# Substitutions in a minibinder against an ankyrin repeat protein

The target is an ankyrin repeat domain-containing protein from a Chloroflexota bacterium.

Target sequence: MIQQLADDAMAGDAETVRRLLASLMLASDYTNEGWTALHPAVANGRVETARMLLRAGAAADARTGDAGSEQRRNKTPLALLAVEDRTGEGGTPVSPEVDSAMRALLREYGAS

Starting binder sequence: SKEAKAQALEGLKASVQAIESDDPDVKEAAEEAVRLIDQLIDIVMPGGPGALMKFMDQAEKVLAAYKELMRLYSQ

All structures and binding effects described here are computed, so experiments could show something different.

## 1. L12Y + G50L

In the starting design, the first baseline, Leu12 on binder helix 1 rests against target Val17 and Leu20, while Gly50 on helix 3 has no stable contact. The pair L12Y + G50L is expected to reduce affinity and is dropped. The variant cannot be placed reliably on the target. Added bulk at either position may be responsible.

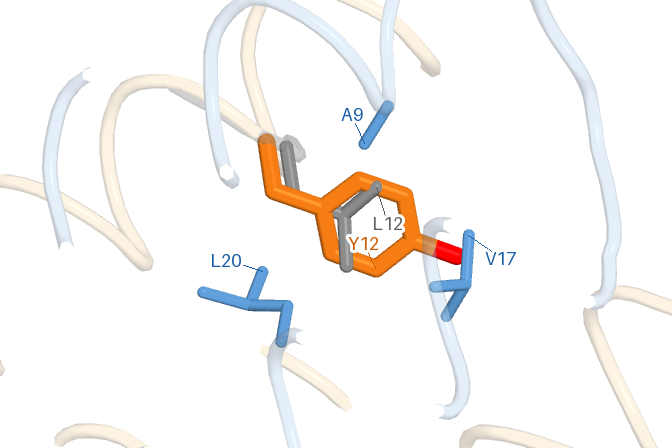
L12Y is shown with target Ala9, Val17 and Leu20, with the old side chain gray, the new one orange and target residues blue. Dashes in these pictures mark polar contacts in a single prediction; the text goes by what most predictions agree on, which may be fewer bonds.

## 2. S15M + F55W

Binder Ser15 only grazes target Ala9 and Met10, whereas Phe55, on helix 3, lies against target Leu24 and Met25. The predicted effect of enlarging both is negative, and the baseline stands. No dependable binding geometry emerges, so crowding is a possible cause but cannot be traced to either substitution.

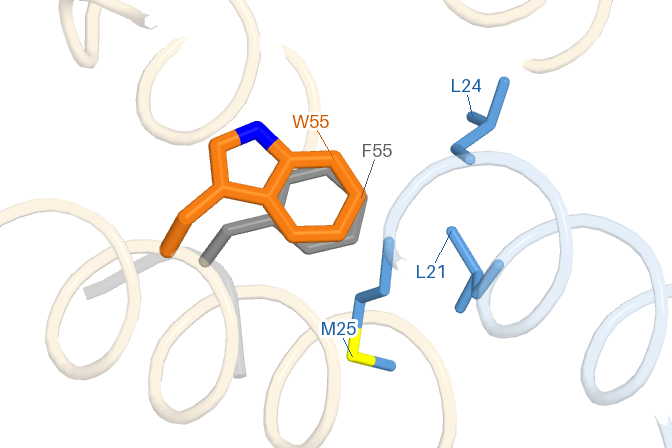
F55W is shown with target Leu21, Leu24 and Met25.

## 3. A8Y + M56T

Binder Ala8 makes marginal contact with target Leu20, and Met56 reaches from helix 3 to target Met25, Ala37, Ala41 and Thr49. Together the substitutions are expected to hurt, and neither is kept. The resulting complex is uncertain. A short, branched threonine probably cannot fill the space that methionine occupies, although the large tyrosine could also contribute.

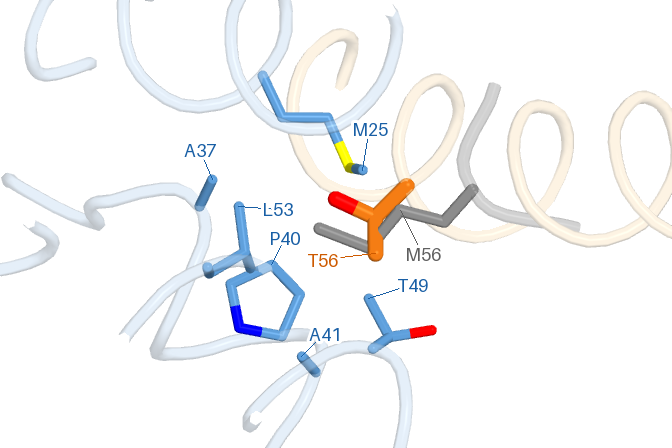
M56T appears among target Met25, Ala37, Pro40, Ala41 and Thr49.

## 4. F55L

This round changes only binder Phe55, whose ring contacts target Leu24 and Met25. With leucine there, the modelled interaction gets stronger, and the variant becomes the baseline.

Leu55 sits against target Met25 and Tyr30. Elsewhere, binder Lys5 gains a salt bridge to target Asp29 and a contact with Tyr30, and the backbone of binder Val44 hydrogen-bonds to that same tyrosine. A smaller side chain that is still hydrophobic may let the surrounding surfaces settle closer together.

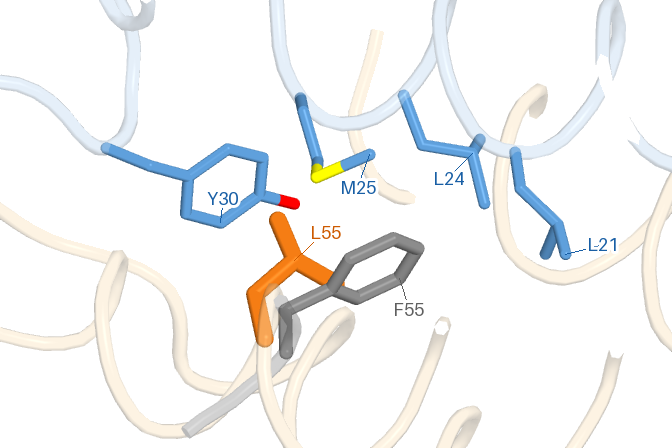
F55L is drawn with target Leu21, Leu24, Met25 and Tyr30.

## 5. L40M

Leu40, on binder helix 2, lightly brushes target Leu21 and Leu24. Its replacement by methionine is computed to be unfavorable and is discarded. Met40 does make a firmer contact with target Leu21, so the contacts alone do not explain the result.

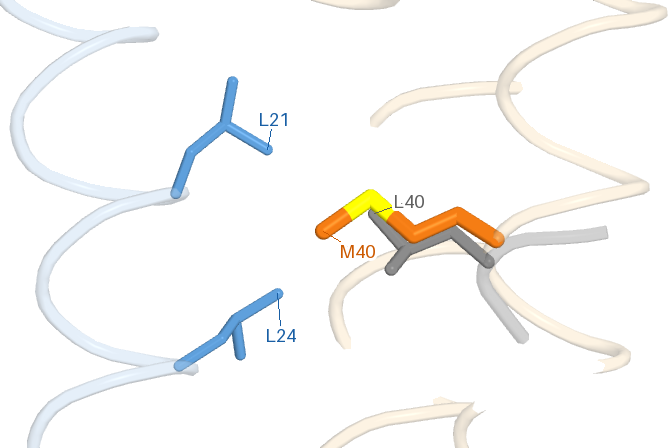
L40M is shown beside target Leu21 and Leu24.

## 6. A59L

Ala59, midway along binder helix 3, holds its methyl group against target Leu21 and Met25. Leucine here is expected to reduce affinity sharply, so alanine stays. The variant has no well-defined position on the target. The helix probably lies too close to the target at this point to accommodate three more carbons.

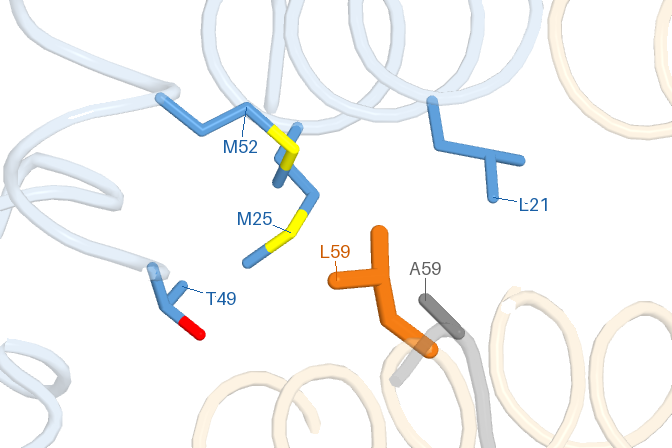
A59L is shown with target Leu21, Met25, Thr49 and Met52.

## 7. K5Q + L52Q

Binder Lys5 contacts target Leu24, Ala27 and Tyr30 and forms a salt bridge with Asp29. Binder Leu52 lies against target Met25, Tyr30 and Ala37. Changing both to glutamine is expected to enhance affinity, and the pair joins F55L in the baseline.

Gln5 retains only target Leu24, while Gln52 now rests on target Pro40. These contacts do not readily account for the gain. A polar amide may suit the edge of the interface better than leucine does, but the two substitutions are not tested separately.

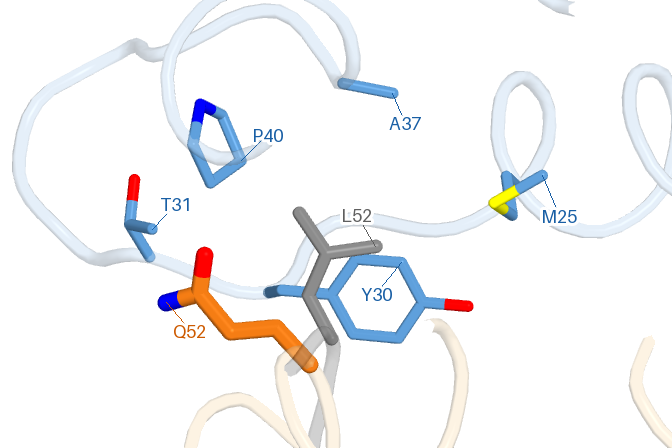
L52Q appears with target Met25, Tyr30, Thr31, Ala37 and Pro40.

## 8. E60F + L63M

On binder helix 3, Glu60 forms a salt bridge with target Arg46 and a hydrogen bond with Thr49, and Leu63 contacts target Arg18, Leu21 and Met52. The predicted effect of replacing both is strongly negative, leaving the baseline unchanged. No reliable complex is obtained. Phenylalanine can make neither of glutamate's polar interactions, which is a plausible cause, though Met63 may share the responsibility.

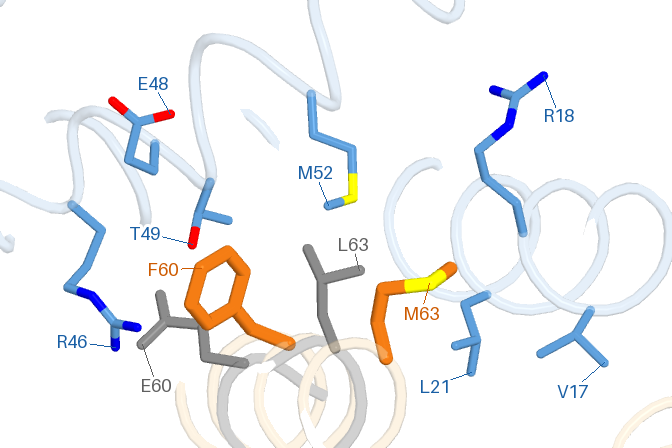
E60F + L63M is shown with target Arg18, Leu21, Arg46, Thr49 and Met52.

## 9. V44F

In the current baseline, Val44 on binder helix 2 has no consistent contact with the target. Substituting phenylalanine leaves the modelled interaction about the same, and valine is retained. Phe44 reaches target Leu24, and binder Ala8 gains a contact with target Leu20. These additions may be too peripheral to matter.

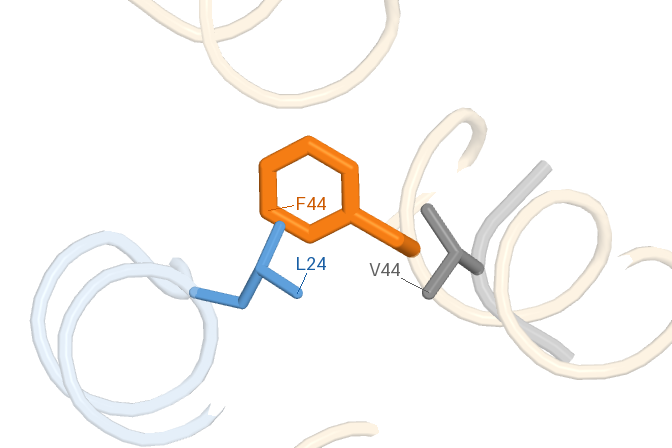
V44F is drawn next to target Leu24.

## 10. P49R + A59F

Pro49, at the start of binder helix 3, skims target Tyr30, Thr31 and Asn32, while binder Ala59 sits against target Leu21 and Met25. This combination is computed to be highly unfavorable and is dropped. Its binding mode is unresolved. As with A59L, excess bulk at position 59 is a likely reason, although losing the proline could add to the damage.

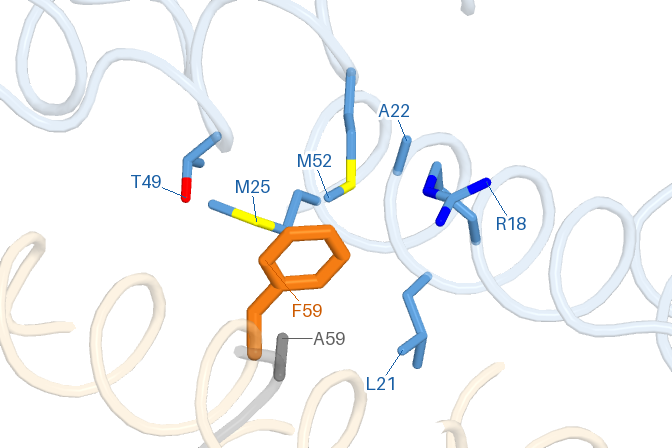
A59F is shown among target Leu21, Ala22, Met25, Thr49 and Met52.

## 11. L12R + A14V

Both substitutions fall on binder helix 1, where Leu12 contacts target Val17 and Leu20 and Ala14 has no regular partner on the target. The modelled interaction gets much weaker, and the baseline holds. The variant's placement is too uncertain to assign contacts. Putting a charged arginine against a hydrophobic patch is probably costly, and valine is also a poorer helix former than alanine.

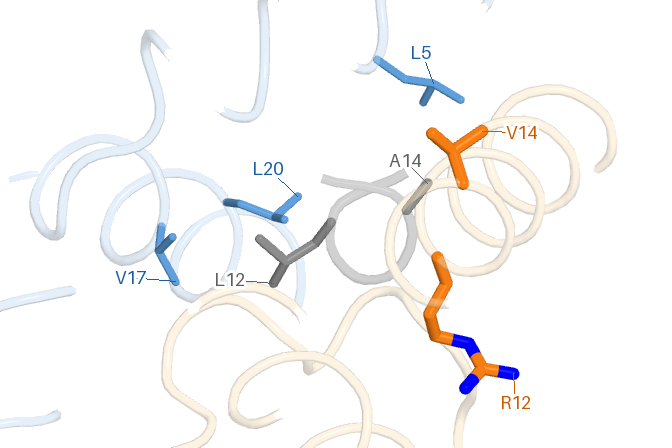
L12R + A14V, overlaid on the earlier design's pose, is shown with target Leu5, Val17 and Leu20.

## 12. G11A + V34K

Neither Gly11 on binder helix 1 nor Val34 on helix 2 maintains contact with the target. The two substitutions are expected to help, and both enter the baseline.

Ala11 now meets target Ala6, Lys34 still has no stable target contact, and binder Gln52 gains a hydrogen bond to the backbone of target Tyr30. Alanine may fill a small gap and stiffen its helix, while lysine could act indirectly through the binder's fold. Their separate contributions are unknown.

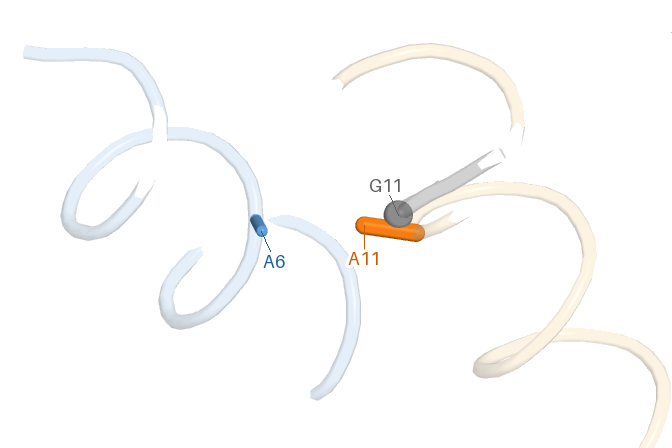
G11A is shown beside target Ala6.

## 13. V44F + M53L

In this baseline the backbone of binder Val44 hydrogen-bonds to target Tyr30, and binder Met53 rests on target Pro40. The pair is expected to reduce affinity and is not carried forward.

Phe44 contacts target Leu24 in place of that bond, and Leu53 shifts to target Asn44. Binder Gln5 and Tyr66 gain hydrogen bonds to the target backbone, and Ala8 meets target Leu20. However, binder Pro49 loses target Asn32, and Gln52 loses its bond to Tyr30. The looser hold around Tyr30 may outweigh the gains. Since V44F alone is about neutral in round 9, M53L is the likelier cause, although the baselines differ.

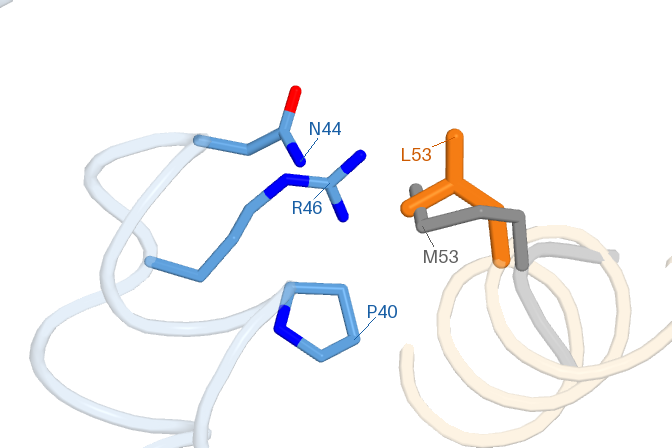
M53L is drawn with target Pro40, Asn44 and Arg46.

## 14. A59W

Binder Ala59, which faces target Leu21 and Met25, is changed to tryptophan. The substitution is expected to hurt badly, and the baseline is kept. No trustworthy arrangement of the two proteins is found. Together with the leucine and phenylalanine variants, this suggests that the site has no room for a large side chain, even a hydrophobic one.

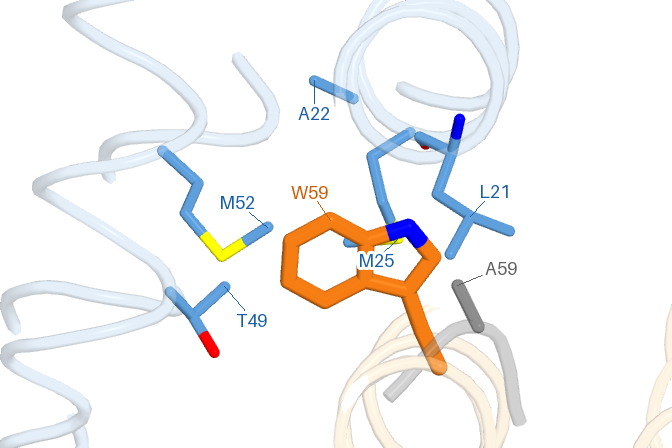
A59W appears with target Leu21, Ala22, Met25, Thr49 and Met52.

## 15. S15L + M53L

Binder Ser15 now lies against target Met10, and binder Met53 against target Pro40. With leucine at both positions, the predicted effect is strongly negative, so neither is adopted.

Leu15 contacts target Ala9 and Met10, while Leu53 leaves Pro40 for target Asn44, Gly88 and Glu89. Binder Gln52 and Met56 pick up target Tyr30 and Ala37 respectively, but Gln52 loses its hydrogen bond to the backbone of target Trp35. Both M53L variants thus give up the contact between position 53 and Pro40 along with a Gln52 hydrogen bond, which hints at a shared cause. Leu15 may also contribute.

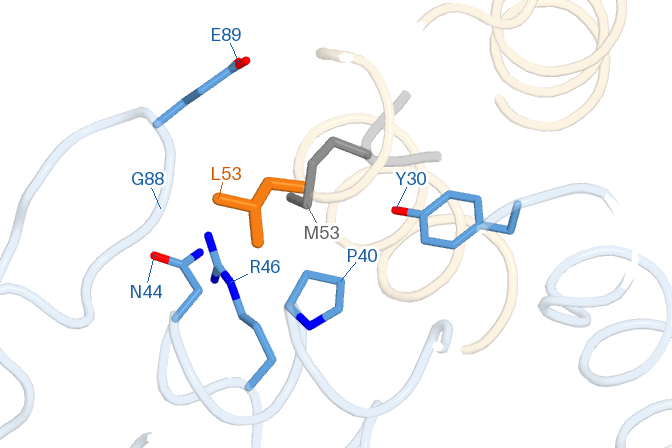
M53L is shown with target Tyr30, Pro40, Asn44, Arg46, Gly88 and Glu89.

## 16. A8E + L12F

Binder Ala8 is only just in reach of target Ile2 and Leu20, and binder Leu12 contacts target Val17 and Leu20. The substitutions are computed to be roughly neutral, and the baseline remains. Glu8 lies against target Leu20, while Phe12 keeps both of leucine's partners and adds target Ala9. The patch seems to tolerate a nonpolar ring, at least alongside Glu8.

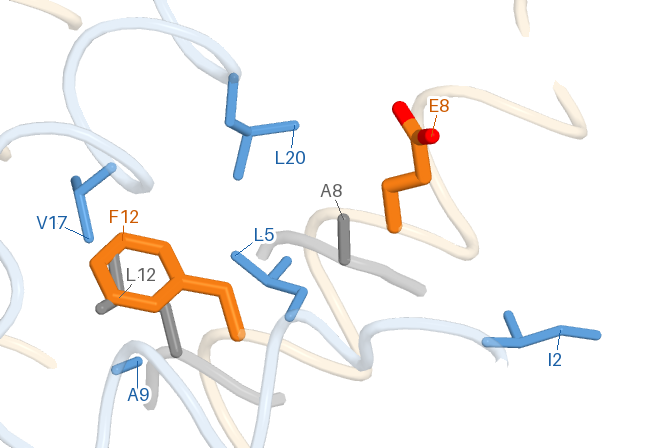
A8E + L12F is shown with target Ile2, Leu5, Ala9, Val17 and Leu20.

## Final design

The best design is the baseline from round 12, carrying K5Q + G11A + V34K + L52Q + F55L. Its modelled interaction is much stronger than that of the starting design, and its interface is predicted with confidence.

Final binder sequence: SKEAQAQALEALKASVQAIESDDPDVKEAAEEAKRLIDQLIDIVMPGGPGAQMKLMDQAEKVLAAYKELMRLYSQ

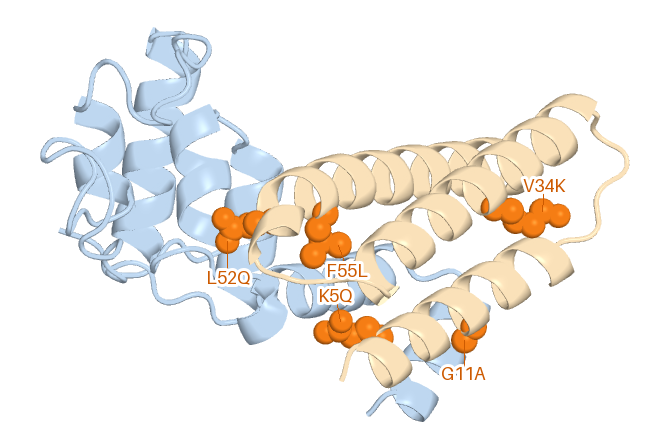
The whole final complex shows the target in pale blue and the binder in pale orange, with side chains that differ from the start as orange spheres.

## What the predictions favor

The predictions favor a binder that lays helix 3 along the hydrophobic strip formed by target Val17, Leu21, Leu24 and Met25. The clearest preferences come from single substitutions in the binder: a small alanine at 59, leucine over phenylalanine at 55, and leucine over methionine at 40 on helix 2. Paired substitutions suggest, less directly, keeping methionine at 53 and 56 near target Pro40, leucine at 63, and a nonpolar residue at 12 against target Val17 and Leu20.

Polar binder residues border this core. Asp57 and Glu60 pair with target Arg46, and Gln52 hydrogen-bonds to the backbone of target Tyr30 and Trp35. Glutamine at 5 and 52 is favored as a pair, as is alanine at 11 with lysine at 34.

Above all, the predictions disfavor bulk at binder position 59. They also go against the pairs that put arginine or tyrosine at 12, leucine at 53, tryptophan at 55, threonine at 56 or phenylalanine at 60. Extra contacts at the margins do not by themselves improve predicted affinity.